Antibody Fv variants against the J domain of Leptospira DnaJ

The starting design was an antibody Fv set against the helices of the J domain of the chaperone DnaJ from Leptospira borgpetersenii serovar Hardjo-bovis. All structures and binding outcomes here were computed, not measured.

Target sequence: SYYDILGVSKSANDEEIKSAYRKLAIKYHPDKNKGNKESEEKFKEATEAYEILRDPKKRQAYDQFG

Starting design: VH: QVQLQQSGPEVVKPGASVKMSCKASGYNAKYYFIHWVRQKPGQGLDWIGYILLGYGLADYDEKFKGKATLTSDTSTSTAYMELSSLRSEDTAVYYCARFGKLFSKEPSDDYWGQGTLVTVSS VL: DIVMTQSPDSLAVSLGERVTMNCKSSQSLFDDDDDGNRLAWYQQKPGQSPKLLIYWASNRASGVPDRFSGSGSGTDFTLTISSVQAEDVAVYYCQQFNFPSTFGGGTKLEIK

This is the structural model for those sequences.
């Protein structure tokens, strides 16, 4: 799930979600990982999860339809 | 060479909006945050927010929500900031920057644009 | 937001003197994951963009002279210039570079 991708609970508040995303974005950033393809995919995956979970309407839809 | 080239100065009246640009070159800008910083005349530096250029994903300091809007165009590697409902106290130089130090303790540097002066004058 | 407080607001020294300036944060800047303090120092001369001097509290950025050094941890940090040169006249800012990032109010350095 997107919650598992960010490593947060399904009940996480906006700040917890934002903080978790920023840690992952830095951890898997191309500069830290020098073009590592697995890290690039994790960066994209975390960014997609955050894009959905940061928006109340998208989050509500995700929680309902998965 | 990493470069951040900002658009030229703006003189506007109170109540107007202004949109400025920050063009990134010399690196693959898609995966990098572009940060925006305000400096009022004779004053210090205020962090406004960032945008993840290739995704258009932006976050803001609370005091700039509703004032600043960050967008990007991946095809031109350009970040934009729009300031709305301008008042005289919004007169400032606005910088864009890439903070290399976020990612590594290895020798690195930051890259700053030259700044865009916005003057709000009646 | 993490509040960054710099002191003094300004100081004037003779060429060749040692200068110290201080930066305090409202909460610890130590990051367990990266084992370091997310604190940077900038130099800004009139009409110019800020220039990074020190990052991760004590690392000198590219091209920064050896006379500049940073120290401290947690909430208390210091920038030291061991022998002030004429070209060091500037305003110096500390920055915490978490998200959201914040800057101190600056310390203005002048030559007597």
């Amino acid at each position: 799930s997107y919650y598992d991708i960010l490593g947060v609970s399904k009940s996480a508040n906006d700040e917890e979600i934002k903080s978790a995303y920023r840690k992952l974005a830095i951890k898997y950033h191309p500069d830290k990982n020098k073009g590592n393809k697995e890290s690039e995919e994790k960066f994209k995956e975390a960014t997609e999860a955050y894009e959905i979970l940061r928006d109340p309407k998208k989050r509500q839809a995700y929680d309902q339809f998965g | 060479q990493v470069q951040l080239q900002q658009s030229g100065p703006e003189v506007v009246k109170p109540g107007a909006s202004v949109k400025m640009s920050c063009k990134a070159s010399g690196y693959n800008a898609k995966y990098y945050f572009i940060h925006w910083v305000r400096q009022k005349p004779g004053q210090g530096l205020d962090w406004i927010g960032y945008i993840l250029l290739g995704y258009g994903l932006a976050d803001y300091d609370e005091k700039f929500k509703g004032k600043a809007t960050l967008t990007s165009d991946t095809s031109t590697s350009t970040a934009y900031m729009e300031l709305s409902s301008l008042r005289s106290e919004d007169t400032a130089v606005y910088y864009c920057a890439r903070f290399g130090k976020l990612f590594s303790k290895e020798p690195s540097d930051d890259y700053w644009g030259q700044g865009t002066l916005v003057t709000v004058s009646s | 937001d993490i509040v960054m407080t710099q002191s003094p607001d300004s100081l004037a020294v003779s060429l060749g003197e040692r200068v110290t300036m201080n930066c305090k944060s409202s909460q610890s800047l130590f990051d367990d994951d990266d084992d370091g303090n997310r604190l940077a120092w900038y130099q800004q001369k009139p009409g110019q963009s800020p220039k990074l001097l020190i990052y991760w509290a004590s690392n000198r950025a590219s091209g920064v002279p050896d006379r500049f050094s940073g120290s401290g941890s947690g909430t208390d940090f210091t920038l030291t210039i061991s022998s002030v040169q004429a070209e060091d006249v500037a305003v110096y800012y500390c920055q915490q570079f978490n998200f959201p990032s914040t800057f101190g109010g600056g310390t203005k350095l002048e030559i007597k």

Numbering runs sequentially along each chain. Binder residues carry VH or VL, and all others belong to the target.

VH made most of the contacts. In CDR-H1, VH Y31 lay against P30, E40, F43 and K44, while VH Y32 hydrogen-bonded to D31. In CDR-H2, VH L52 and VH Y55 covered F43, VH L57 rested on Y21, Y50 and R54, and VH D59 formed salt bridges with R22 and R54. From CDR-H3, VH F103 lay across I26, H29 and D31. At the edge, VL F99 met R22 and VL D34 paired with K32. This design was the first reference, the best so far, on which each variant was built and against which it was judged.

1. In this binder, VH Y32->S + VH F99->L + VH K101->G + VH P107->S reduced predicted binding. VH Y32 had stacked against H29 and D31 and hydrogen-bonded to the latter, and the short serine held neither. The other positions made no lasting contact before or after. Uncovering D31 was a plausible cost here, although the CDR-H3 edits may also have loosened that loop.

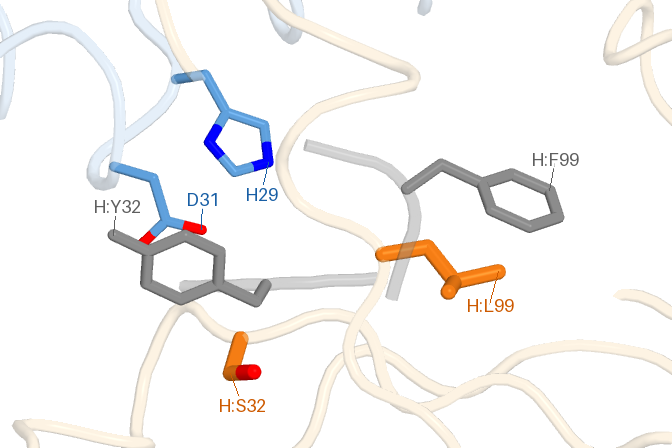
VH Y32->S and VH F99->L near target H29 and D31, with old side chains in gray, new ones in orange and target residues in blue. The close-ups each come from a single predicted structure, whose polar contacts are dashed; the text counts only contacts that most of the models share.

2. Applied to the starting design, VH L102->E was predicted to be highly detrimental. The leucine had only grazed I26, and the variant could not be placed reliably on the target. So slight a contact did not explain the loss, though a new charge may have been awkward in this version of CDR-H3.

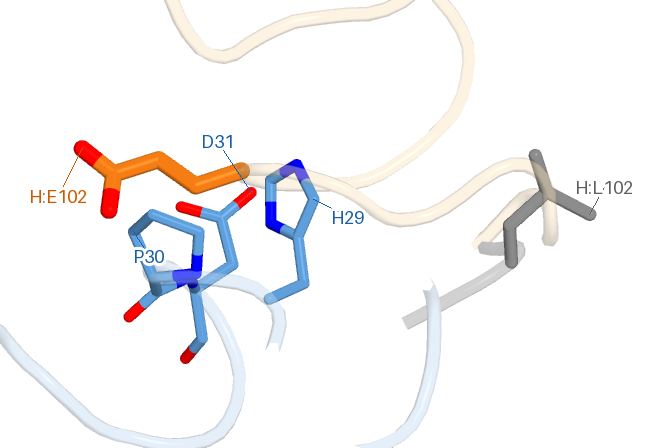
VH L102->E laid onto the earlier pose, with target H29, P30 and D31.

3. With VH L52->A + VH Y55->S + VH R98->K, the hold on the target was expected to weaken. VH L52 had covered F43, and VH Y55 both F43 and T47. The Fv now adopted a different pose, with the alanine just brushing Y21 and the serine meeting Y21, Y50 and R54. The lysine lost the arginine's faint contact with D31. Small side chains probably left too little nonpolar surface over F43.

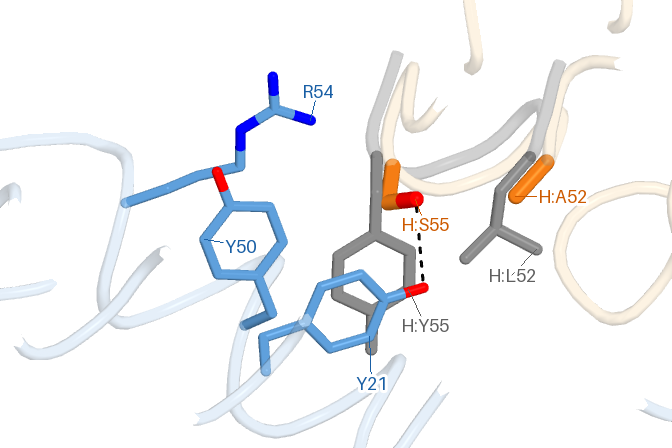
VH Y55->S and VH L52->A with target Y21, Y50 and R54, the old binder laid onto the new pose.

4. The computed effect of VH Y50->V + VH L52->V + VH F103->L + VL R38->K on affinity was severely detrimental. No dependable pose emerged. The edits removed the hydroxyl through which VH Y50 bonded to R22, shortened VH L52 over F43, and took away the ring lying on I26, H29 and D31. VL R38 had only skimmed I26. The blame could not be divided among them.

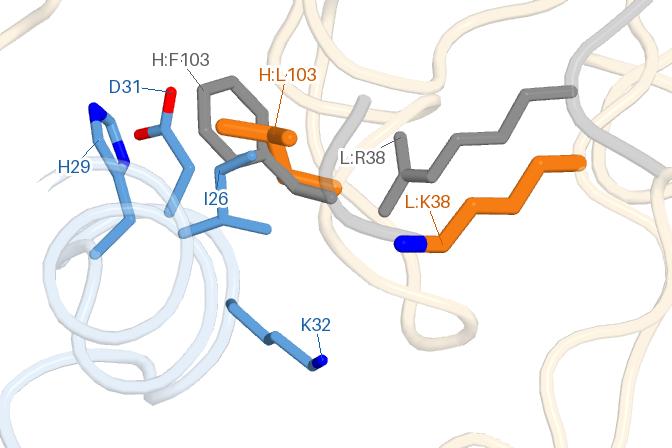
VH F103->L and VL R38->K with target I26, H29, D31 and K32.

5. In this binder, VH K30->T + VH R98->Y + VH F103->Y boosted predicted binding. Where the arginine had hardly reached D31, VH Y98 packed against it and made a hydrogen bond, a good use of a ring tipped with a hydroxyl. VH Y103 stayed on I26 and H29 but left D31, and VH position 30 remained out of contact. VH F33 also settled onto A25, and VH K101 onto D31. Better engagement of D31 seemed the likeliest gain, though no edit was isolated. This variant became the reference.

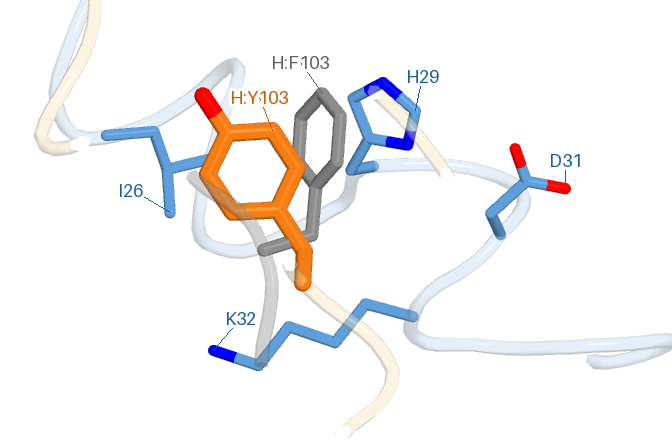
VH F103->Y with target I26, H29, D31 and K32.

6. Applied to the new reference, VH Y31->L was predicted to be roughly neutral. Leucine kept the packing on P30, E40, F43 and K44 while giving up the tyrosine's hydrogen bonds to E40 and K44. Nonpolar bulk apparently mattered more here than those bonds, which compete with water. The reference kept its tyrosine.

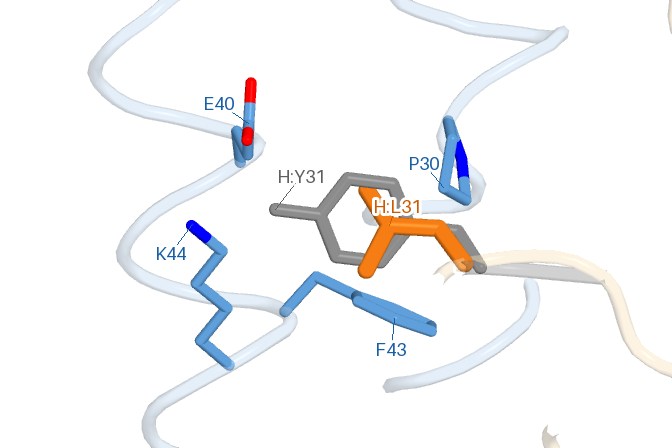
VH Y31->L with target P30, E40, F43 and K44.

7. When VH Y50->N + VH L52->T + VH G100->Y + VL F99->W was applied, the modelled interaction weakened. The threonine lost the leucine's contact with F43, and the tryptophan kept R22 but not I26. Neither VH N50 nor VH Y100 engaged the target, where their predecessors had touched it lightly, and VH K101 lost its salt bridge to D31. Thinner hydrophobic packing was a likely contributor.

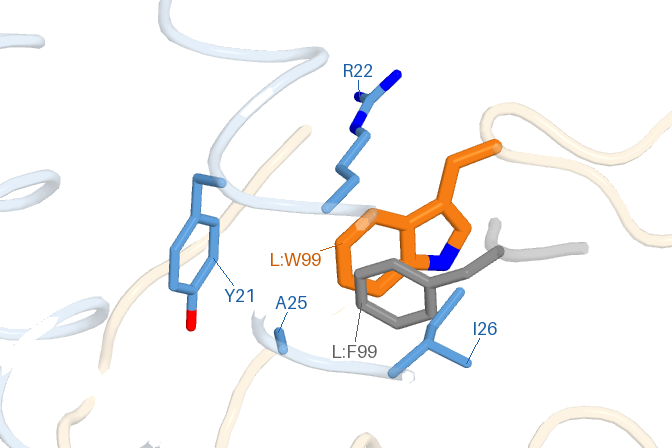
VL F99->W with target Y21, R22, A25 and I26.

8. The expected effect of VL F99->I on affinity was strongly detrimental. Phenylalanine had spanned R22 and I26. Isoleucine still met R22, adding a backbone hydrogen bond, but no longer reached I26. Farther off, VH L57 left Y50 and VH K101 released D31. This single edit suggested that the flat ring helped seat the whole Fv in a way a branched side chain could not.

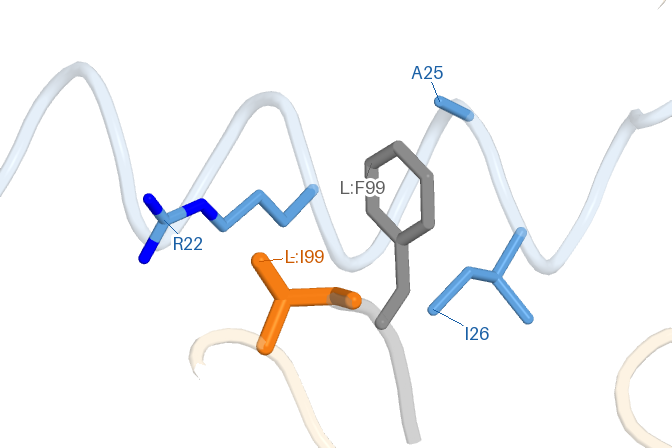
VL F99->I with target R22, A25 and I26.

9. In this binder, VH L52->K + VH Y55->F + VH G100->F + VH S104->G sharply reduced predicted binding. The variant had no trustworthy pose. Previously VH L52 had lain on F43 and VH Y55 on T47, while VH G100 and VH S104 only skirted the region around D31. A charge against F43, or a ring in place of a loop glycine, could each have been responsible.

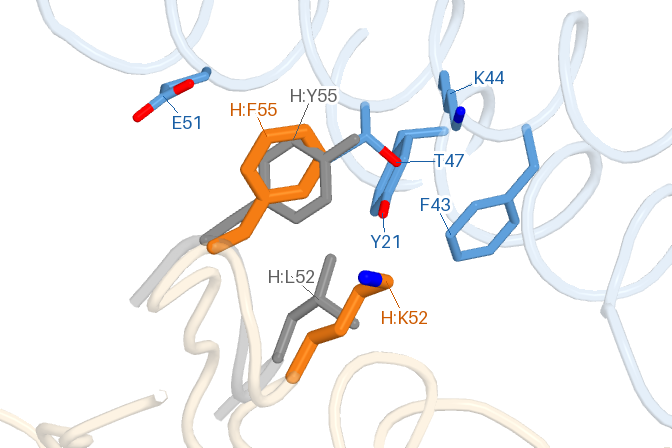
VH Y55->F and VH L52->K laid onto the earlier pose, with target Y21, F43, K44, T47 and E51.

10. Applied to the reference, VH Y103->Q + VL D34->P + VL N98->L was predicted to be detrimental. Glutamine hydrogen-bonded to H29 but lost the tyrosine's packing on I26. The proline touched I26 at the price of the salt bridge to K32, and VL position 98 stayed clear of the target. VH K101 again let go of D31. New polar contacts, including VL D31 with K23, apparently did not repay these losses.

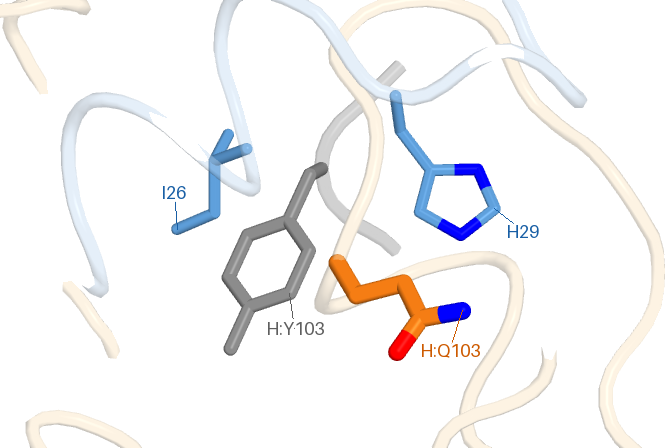
VH Y103->Q with target I26 and H29, the old binder laid onto the new pose.

11. With VH F33->H, binding was expected to weaken greatly. The phenylalanine had nestled among A25, H29 and F43, and with histidine the complex could not be modelled with confidence. A smaller, polar ring probably suited this largely nonpolar hollow poorly.

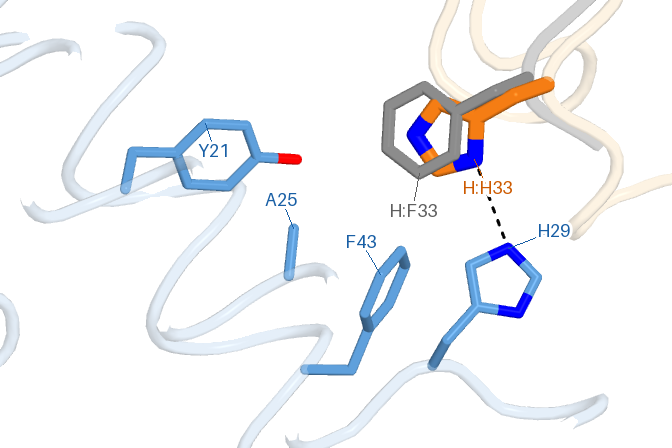
VH F33->H with target Y21, A25, H29 and F43.

12. No appreciable effect on affinity was expected from VH Y50->W + VH A58->W + VH D59->E + VH K101->H. VH W58 kept the backbone hydrogen bond to R54 and added packing there. The longer VH E59 traded salt bridges to R22 and R54 for one to K18, still bonding to Y50. VH position 50 remained marginal, and the histidine gave up the lysine's pairing with D31. Gains and losses may have cancelled, and the reference stood.

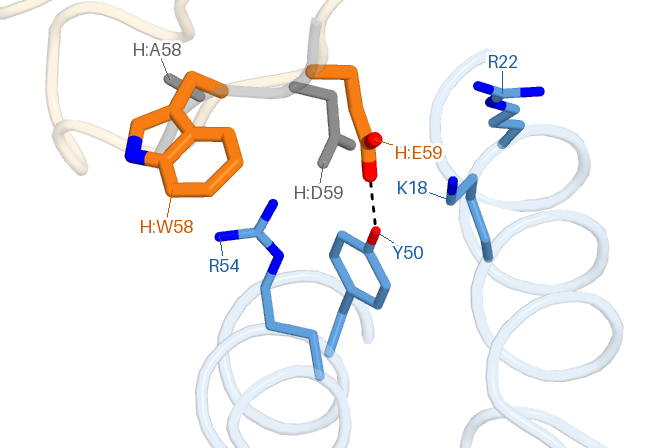
VH D59->E and VH A58->W with target K18, R22, Y50 and R54.

13. In this binder, VH L102->E improved predicted binding. The leucine had no stable contact, whereas the glutamate formed a salt bridge with R22, which VH D59 relinquished. VH Y103 also spread onto D31 and K32. The same edit had been very costly in variant 2, so the edits from variant 5 had presumably repositioned CDR-H3 enough for the acid to find a partner. This became the reference.

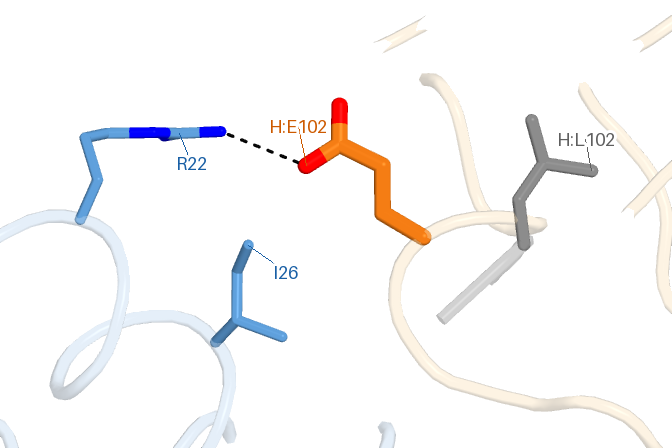
VH L102->E with target R22 and I26, the old binder laid onto the new pose.

14. Applied to this reference, VH Y31->N + VH A58->S + VL R38->A was predicted to be highly detrimental. Asparagine kept P30 and the backbone bond to H29 but lost E40 and F43. VH S58 preserved the backbone bond to R54, and the alanine lost only a glancing contact with I26. Since leucine had served at VH position 31, the loss of nonpolar cover over F43 was the leading suspect.

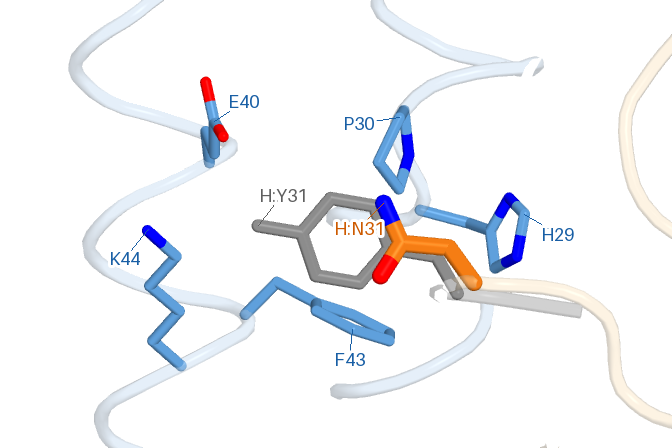
VH Y31->N with target H29, P30, E40, F43 and K44.

15. When VH A29->F + VH Y31->L + VH Y32->S + VL S101->T was applied, the modelled interaction strengthened. Leucine dropped the hydrogen bond to E40 but packed on P30, E40, F43 and now K44. Unlike in variant 1, VH Y32 had no lasting contact to lose, and the serine brushed H29. VH F29 and VL T101 stayed off the target, yet VH Y27 now bonded to D31 and VH Y50 to R22. CDR-H1 may have been reshaped, though no single edit could be credited. All these edits were kept.

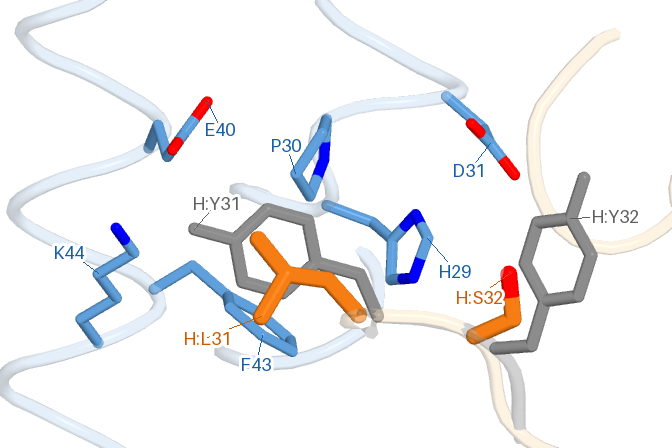
VH Y31->L and VH Y32->S with target H29, P30, D31, E40, F43 and K44.

Variant 15 was the best overall, with a confidently modelled interface and far better predicted binding than the start. It carried VH A29->F + VH K30->T + VH Y31->L + VH Y32->S + VH R98->Y + VH L102->E + VH F103->Y + VL S101->T.

Final design: VH: QVQLQQSGPEVVKPGASVKMSCKASGYNFTLSFIHWVRQKPGQGLDWIGYILLGYGLADYDEKFKGKATLTSDTSTSTAYMELSSLRSEDTAVYYCAYFGKEYSKEPSDDYWGQGTLVTVSS VL: DIVMTQSPDSLAVSLGERVTMNCKSSQSLFDDDDDGNRLAWYQQKPGQSPKLLIYWASNRASGVPDRFSGSGSGTDFTLTISSVQAEDVAVYYCQQFNFPTTFGGGTKLEIK

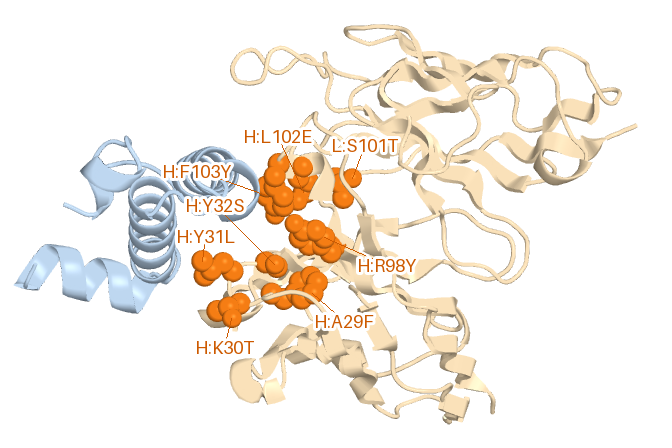
The whole final complex, with the target in pale blue, the binder in pale orange and side chains that differ from the start as orange spheres.

For this target, the predictions favored nonpolar cover around F43: leucine or tyrosine at VH 31, phenylalanine at VH 33 and leucine at VH 52, with VH Y55 and VH L57 continuing along T47 to R54. They also favored rings beside I26, from VH Y103 and VL F99, and tyrosine hydroxyls directed at D31, from VH Y98 and VH Y27. Acidic residues suited the basic rim, with VH D59 at R22 and R54 and VL D34 at K32. Glutamate at VH 102 helped only after other edits, and its salt bridge was not evident in the final complex. The predictions argued against small or polar side chains over F43, against replacing the phenylalanines at VH 33 and VL 99, and against assuming that an edit behaves alike in every background.